# Nanobody replacements against a Caldisphaera DNA-binding protein

The surface this nanobody covered on its target, an archaeal DNA-binding protein from Caldisphaera, was a largely hydrophobic patch where a helix lay against β-strands. Every structure and binding outcome here came from prediction, and none was measured.

Target: MEERVKINLGKEAIEDYALQAILELNKGTKQVEITGVGENVCKVAEVYLAMKSRLGDSLKIVSSLIGTSKTKGKKSSYLTIVIEKTA

Starting nanobody: ELQLVESGGGLVQAGGSLTVSCAASGFTISTAFMGWSRQAPGKERELVAMIDVDGNAAYADTVEGRFTISRDNAKNTLYLQMNSLKPEDTAMYYCVAGGLRSGGKYYDFAAYWGQGTQVTVSG

Backbone model:
Amino acid sequence: MEERVKINLGKEAIEDYALQAILELNKGTKQVEITGVGENVCKVAEVYLAMKSRLGDSLKIVSSLIGTSKTKGKKSSYLTIVIEKTA
Amino acid sequence: ELQLVESGGGLVQAGGSLTVSCAASGFTISTAFMGWSRQAPGKERELVAMIDVDGNAAYADTVEGRFTISRDNAKNTLYLQMNSLKPEDTAMYYCVAGGLRSGGKYYDFAAYWGQGTQVTVSG
């Protein structure tokens, strides 16, 4: 039984991440967690909105988390959202 | 002609409160992830608050419990209420937007910010 699937955003296309997440939700995964770090923070929003353009009101964000990650003394912001299908 | 205009910054004593505002034009803020980023001199930018399109807010640990993000969709305006201010909150505060796809060219959450509004916390 799969409760949550994690997707860490990188250099793939927004649409590819959106389809991956949609397929997970459609096969019964309860939640999809999407994380973007630094330059990929904005991709989190774009992936969600691409998913929403296909699934409409059947999606909701159930939690959001922002913070700072540190690599070699450089701080980068991150954004994590958790998405469920509604009803 | 996307535009974000911050206002409401100023000098405030430690422990005080201040609200900064961001007027948006050229897009509807309820269709975008909106946030506040800050940058102190010599420091990197820090995303301190975000509100998603479903109205969920998230905060950096450094400000959680003290800052509240909100929006007024009728005025197309984003707010940041800052309470219990500390000298380390001194920074230029920028309104930021993500998930903007109008015109097809804007991918970077932090790429859409105004000139900023200075918040200075003394004492």

With each chain numbered sequentially, binder Phe33 in CDR1 sat between the target's helix and strands. CDR2 ran from target Tyr48 and Leu49 across to Ile61, Ser64 and Ile66, while the binder's framework residues Glu44 and Leu47 reached target Lys74 and Ile66, respectively. Each design was built on the incumbent, the best one so far, and compared with it.

## 1. p.Tyr59Leu

Binder Tyr59, in CDR2, only grazed target Ile66. With leucine there, the design was predicted to bind far more tightly and became the incumbent. Leu59 made the same glancing contact, so the contacts did not explain the gain.

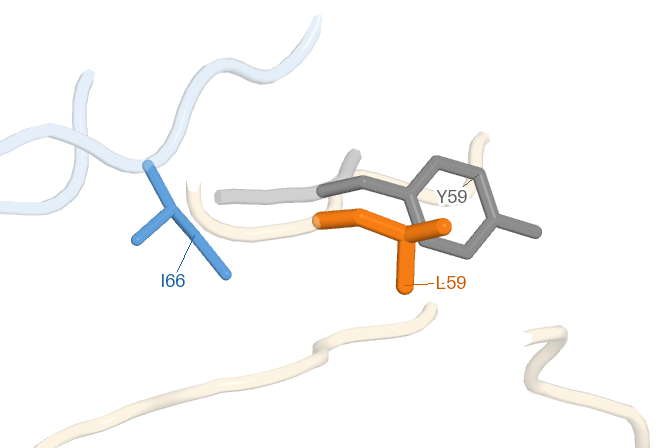
The p.Tyr59Leu replacement beside target Ile66, with the old side chain gray, the new one orange and the target blue. Throughout, dashed lines are the polar contacts of just the one model drawn; the text goes by what most predictions agree on, which may be fewer bonds.

## 2. p.Thr31Lys

Lysine replaced CDR1 Thr31, which brushed target Leu49. This design was expected to be a much weaker binder and could not be placed reliably on the target. A long, charged side chain may have suited that hydrophobic edge poorly, though so faint a contact offered little evidence.

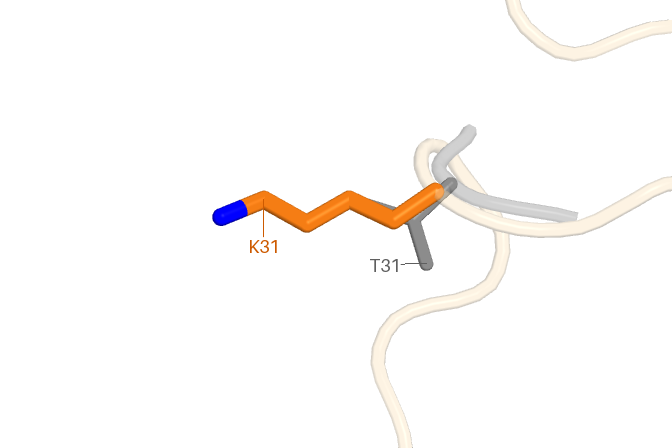
The p.Thr31Lys replacement, with no target residue near enough to draw.

## 3. p.Ala58Phe + p.Asp108Asn

Ala58 in CDR2 lay against target Ser64, Leu65 and Ile66, while Asp108 in CDR3 just reached target Glu46. The double replacement was predicted to bind far more weakly, and no dependable complex emerged. A phenyl ring probably would not fit where a methyl group met the strand, but the lost charge at binder position 108 could also have mattered.

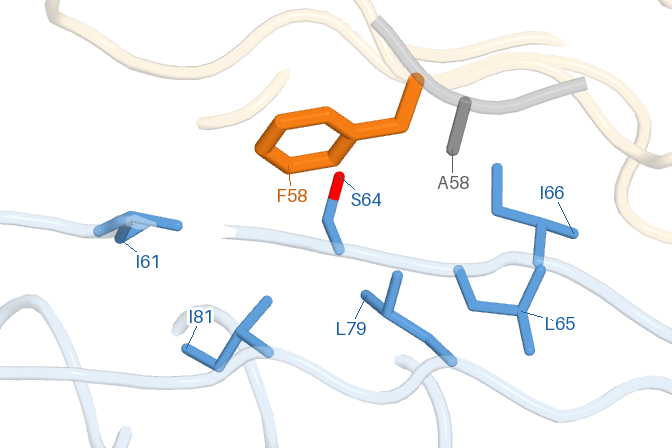
The p.Ala58Phe replacement near target Ser64, Leu65 and Ile66.

## 4. p.Phe33Tyr

This replacement added a hydroxyl to binder Phe33, whose ring nestled among target Ala45, Tyr48, Ile61, Leu79 and Ile81. The result was expected to be a far weaker binder, with its orientation uncertain. The hydrophobic pocket likely offered the hydroxyl neither room nor a hydrogen-bond partner to repay the loss of water.

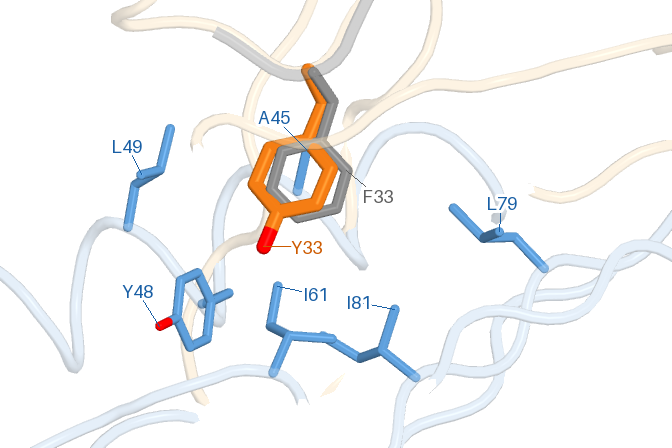
An overlay of p.Phe33Tyr on the earlier pose, among target Ala45, Tyr48, Ile61, Leu79 and Ile81.

## 5. p.Asn56His

Asn56 in CDR2 hydrogen-bonded to the backbone of target Ile61. With histidine instead, the nanobody was predicted to bind much more weakly. His56 merely skimmed target Ile61 and Ser64, and binder Phe33 lost its packing against target Ile81. The ring apparently could not reproduce the amide's bond to the strand, which may have helped seat the neighboring loop too.

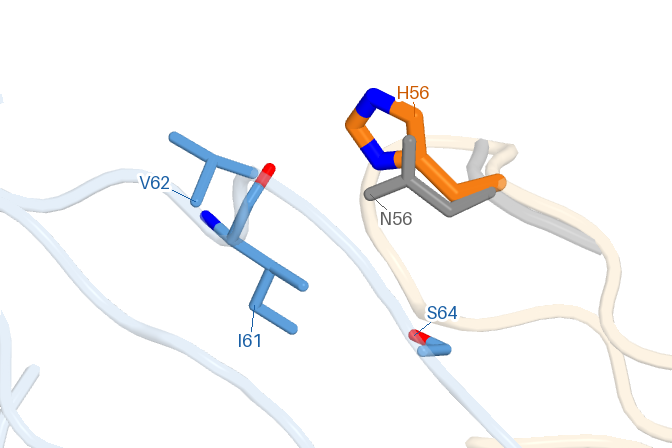
The p.Asn56His replacement beside target Ile61, Val62 and Ser64.

## 6. p.Tyr107Phe + p.Asp108Phe

Tyr107 and Asp108 in CDR3, both in marginal contact with target Glu46, became phenylalanines. A much weaker binder was expected, and no clear binding mode appeared. Stripping polar groups beside a charged target residue may have been costly, or the loop may have changed shape.

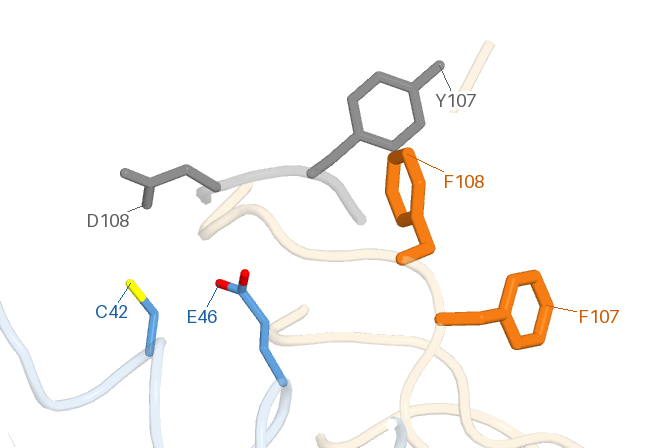
An overlay of p.Tyr107Phe + p.Asp108Phe on the earlier pose, near target Cys42 and Glu46.

## 7. p.Phe33Asp + p.Tyr106Trp

Binder Phe33 filled the hydrophobic pocket, while CDR3 Tyr106 rested on target Leu49 and Ala50 and hydrogen-bonded to the Leu49 backbone. This design was predicted to bind far more weakly and had no trustworthy placement. Burying a carboxylate among nonpolar side chains was a plausible cause, although its effect could not be separated from the tryptophan's.

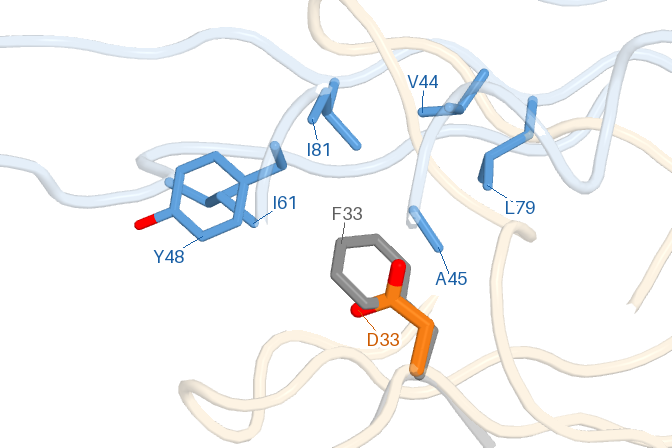
The p.Phe33Asp replacement on the earlier pose, with target Tyr48, Ile61 and Leu79.

## 8. p.Thr31Asn + p.Phe33Tyr

Both replacements fell in CDR1, where Thr31 grazed target Leu49 and Phe33 occupied the pocket. The variant was expected to be a far weaker binder, and its contacts were unresolved. Tyr33 alone had already carried a large penalty, so this said little about Asn31.

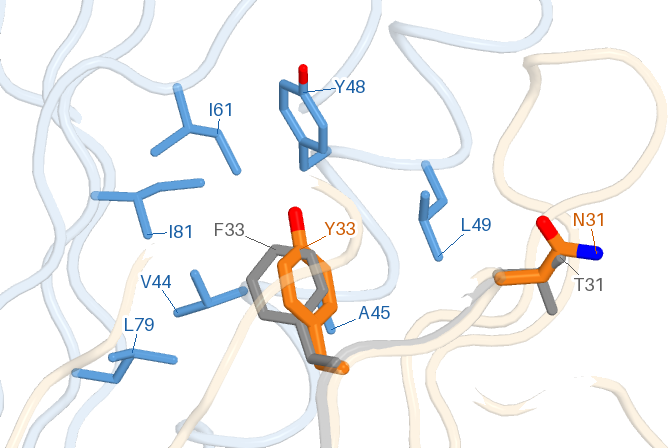
An overlay of p.Thr31Asn + p.Phe33Tyr on the earlier pose, near target Tyr48, Leu49 and Ile61.

## 9. p.Phe33Tyr + p.Met50Phe

Binder Phe33 and CDR2 Met50 both leaned on target Leu79. With both replaced, the nanobody was predicted to bind much more weakly, without a settled position. A rigid ring in place of flexible methionine did not rescue Tyr33 and may have added crowding.

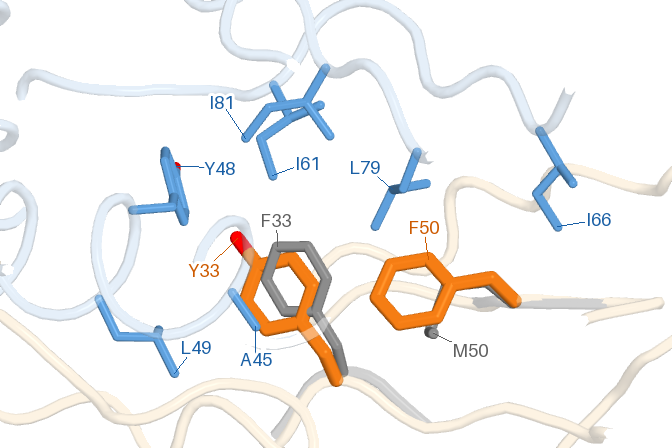
The p.Phe33Tyr + p.Met50Phe pair on the earlier pose, with target Tyr48, Ile66 and Leu79.

## 10. p.Gly99Leu

Gly99 in CDR3 lightly touched Ala45, Glu46 and Leu49 on the target helix. The leucine variant was expected to be a weaker binder. Leu99 brushed only target Leu49, against which binder Phe33 and Leu100 now packed, and Phe33 lost its hold on target Ile81. The added bulk seemed to shift the ring away from the strand side of its pocket.

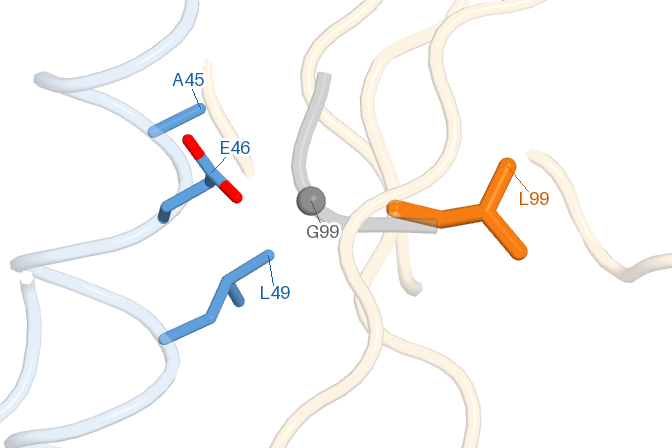
The p.Gly99Leu replacement beside target Ala45, Glu46 and Leu49.

## 11. p.Asp54Glu + p.Gly98Lys

Asp54 in CDR2 hydrogen-bonded to target Tyr48 and the backbone of target Ile61, while Gly98 in CDR3 skimmed target Ala45. This design was predicted to bind far more weakly, and its geometry was unreliable. Glutamate's extra methylene could have misaligned those bonds, lysine could have collided with the helix, or both.

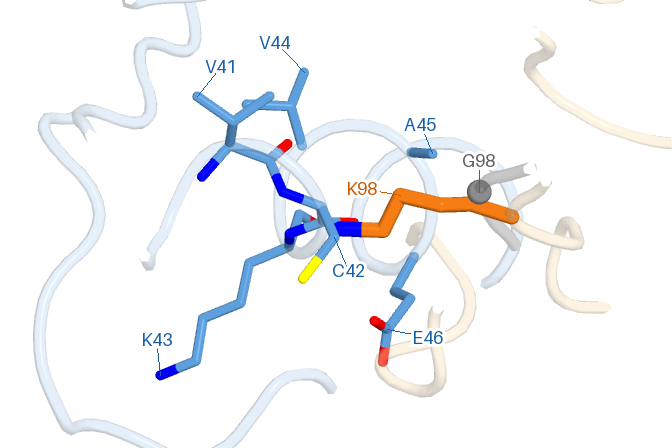
The p.Gly98Lys replacement on the earlier pose, near target Cys42, Ala45 and Glu46.

## 12. p.Phe33Tyr + p.Ala58Asp

Binder Phe33 sat in the pocket, and binder Ala58 lay along target Ser64 to Ile66. Replacing both gave what was expected to be a much weaker binder, with no convincing complex. Tyr33 could have accounted for that alone, though pressing a charge against the strand was probably unhelpful too.

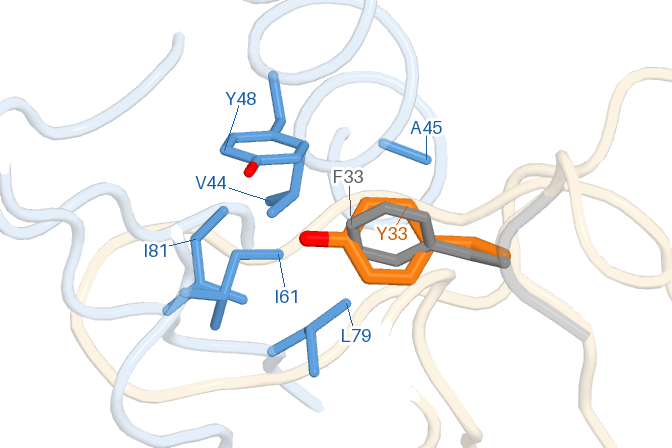
The p.Phe33Tyr replacement on the earlier pose, among target Ala45, Tyr48 and Ile81.

## 13. p.Phe33Ser + p.Asp108Trp

Serine replaced the binder's pocket-filling Phe33, and tryptophan replaced its Asp108, at the fringe of target Glu46. The design was predicted to bind far more weakly, and its placement was doubtful. A small polar side chain presumably left the pocket empty, but Trp108 may have shared the blame.

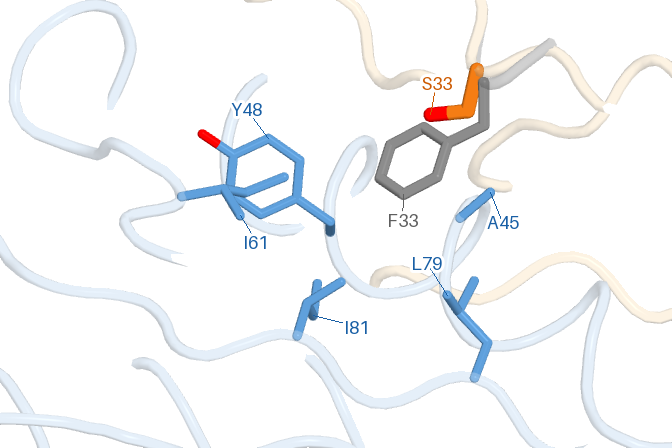
An overlay of p.Phe33Ser on the earlier pose, with target Tyr48, Ile61 and Leu79.

## 14. p.Phe33Trp

Binder Phe33, spanning from target Ala45 and Tyr48 to the strands, became tryptophan. A far weaker binder was expected, and no reliable contacts could be read. As with tyrosine, an aromatic side chain larger and more polar than phenylalanine seemed to be more than the pocket could accept.

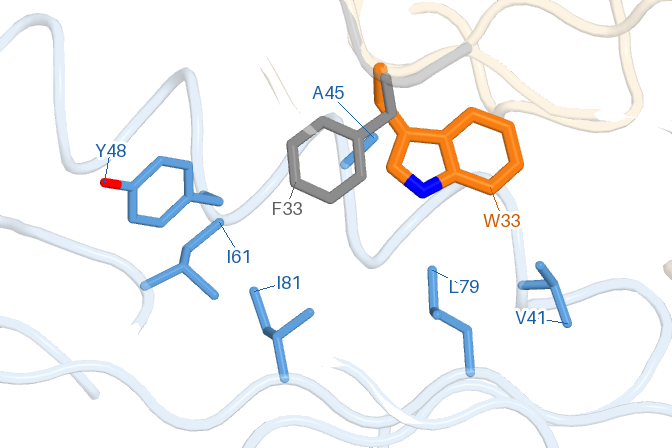
The p.Phe33Trp replacement on the earlier pose, among target Ala45, Tyr48, Ile61 and Leu79.

## 15. p.Phe33Leu + p.Phe109Asp

Binder Phe33 held the pocket, and CDR3 Phe109 rested against target Cys42. Without these rings, the nanobody was predicted to bind much more weakly and found no well-defined position. Leucine may have underfilled the pocket, while aspartate may have been repelled by nearby target Glu46; neither was tested alone.

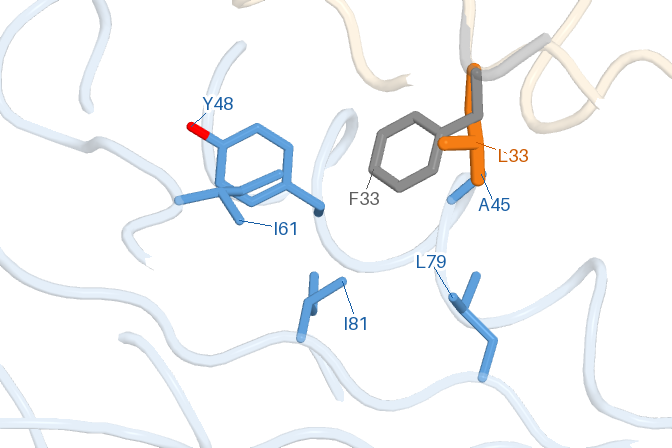
An overlay of p.Phe33Leu on the earlier pose, with target Ala45, Ile61 and Ile81.

## 16. p.Tyr106Arg + p.Phe109Arg

In CDR3, Tyr106 lay on target Leu49 and Ala50, bonding to the Leu49 backbone, and Phe109 covered target Cys42. With arginine at both positions, the design was expected to be a stronger binder and succeeded design 1 as the incumbent.

Arg106 formed salt bridges with target Glu15 and Glu46, Arg109 made no lasting contact, and binder Glu44 regained the packing against target Lys74 seen at the start. Pairing a long, positive side chain with the acidic residues beside the hydrophobic patch probably outweighed the lost aromatic contacts.

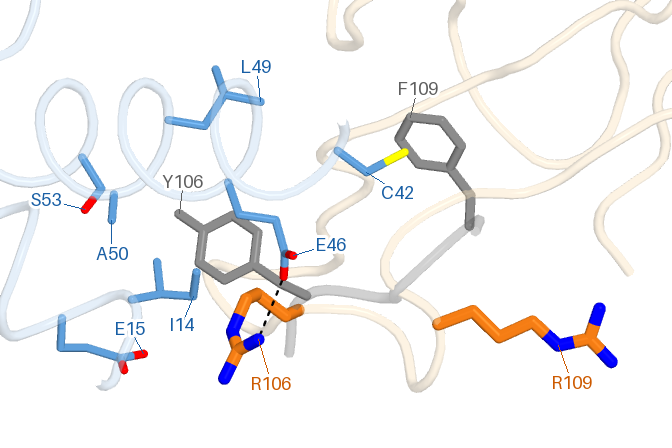
The p.Tyr106Arg + p.Phe109Arg pair with target Glu15, Cys42, Glu46, Leu49 and Ala50.

## 17. p.Phe33Trp

Tryptophan was tried in the new incumbent, where Phe33 still contacted target Ala45, Tyr48, Ile61, Leu79 and Ile81. It was again predicted to bind far more weakly, with no credible arrangement on the target. The salt bridges apparently could not compensate for a poor fit in the pocket.

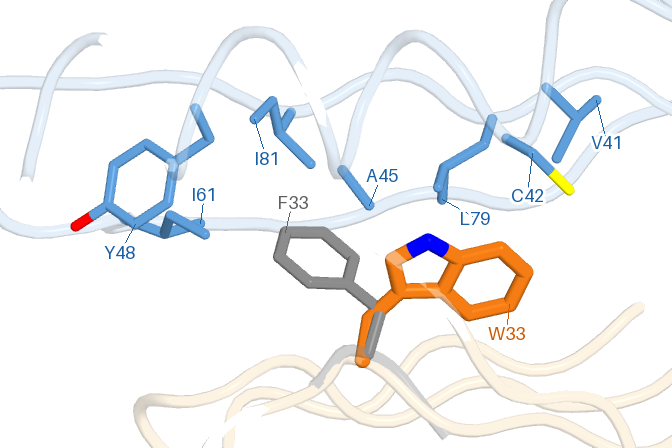
An overlay of p.Phe33Trp on the earlier pose, near target Ala45, Tyr48, Leu79 and Ile81.

## 18. p.Arg106Tyr

Binder Arg106, paired with target Glu15 and Glu46, reverted to tyrosine while Arg109 stayed. This design was expected to be a weaker binder. Tyr106 settled back on target Leu49 and Ala50, now hydrogen-bonding to the Ala50 backbone. The comparison isolated position 106 and suggested that the salt bridges were worth more than tyrosine's packing and hydrogen bond.

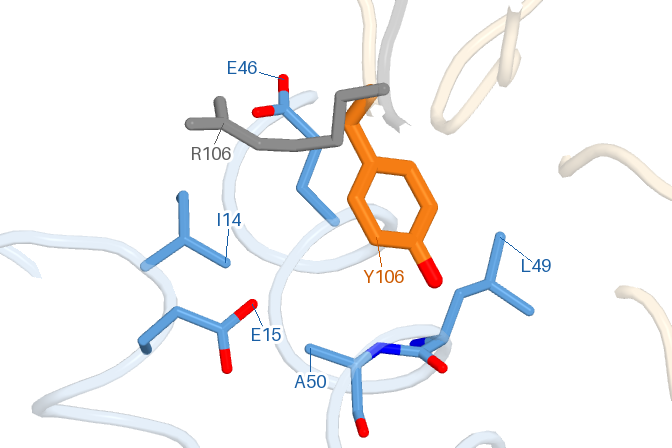
The p.Arg106Tyr replacement with target Glu15, Glu46, Leu49 and Ala50.

## 19. p.Gly99Trp

Tryptophan replaced CDR3 Gly99, which grazed target Ala45, Glu46 and Leu49. The variant was predicted to bind far more weakly and could not be positioned with any certainty. Together with leucine's milder penalty, this suggested a narrow gap over the helix, where more bulk cost more.

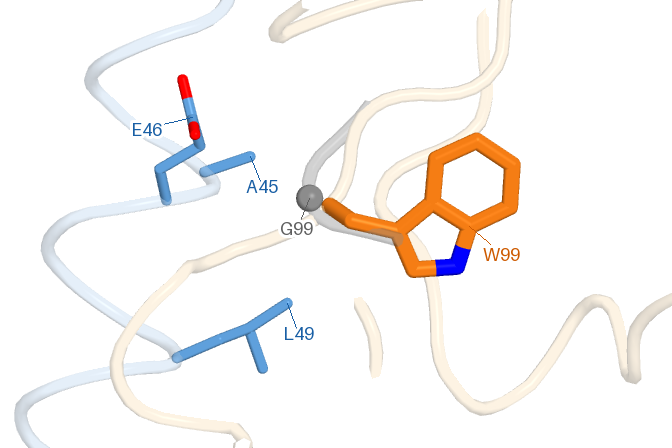
The p.Gly99Trp replacement on the earlier pose, beside target Ala45, Glu46 and Leu49.

## The overall best and what the predictions favored

Design 16 finished best. It carried p.Tyr59Leu + p.Tyr106Arg + p.Phe109Arg, had a confidently modelled interface, and was predicted to bind far more tightly than the start.

Final nanobody: ELQLVESGGGLVQAGGSLTVSCAASGFTISTAFMGWSRQAPGKERELVAMIDVDGNAALADTVEGRFTISRDNAKNTLYLQMNSLKPEDTAMYYCVAGGLRSGGKRYDRAAYWGQGTQVTVSG

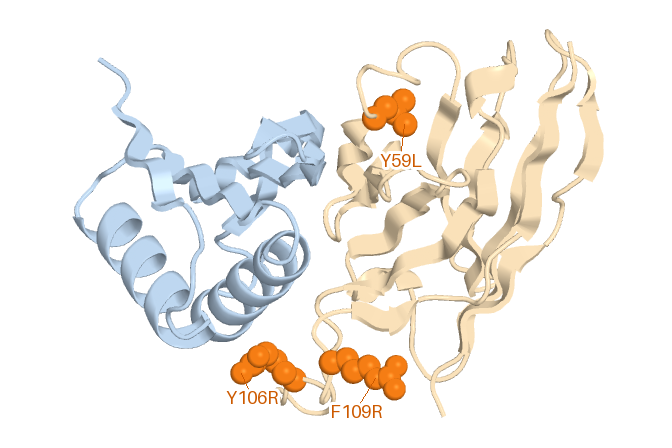
The whole final complex, with the target pale blue, the binder pale orange and the side chains that differ from the start as orange spheres.

The predictions favored phenylalanine at binder position 33, in the pocket between the target's helix and strands. Beside it, short polar CDR2 side chains supplied hydrogen bonds: Asp52 to target Ser64, Asp54 to target Tyr48, and both Asp54 and Asn56 to the target Ile61 backbone. Of these, only Asn56 was tested alone. Binder Leu47, Met50, Val53, Ala58 and Ala111 provided the surrounding nonpolar packing. Leucine was preferred to tyrosine at binder position 59, for unclear reasons, and arginine to tyrosine at 106, within reach of target Glu15 and Glu46.

The binder changes to avoid, by these predictions, were larger aromatics at 33, bulk in place of Gly99, histidine at 56 and lysine at 31. Smaller residues at 33 and larger ones at 58 or 98 also fared badly, but only alongside other replacements, so those cautions were less certain.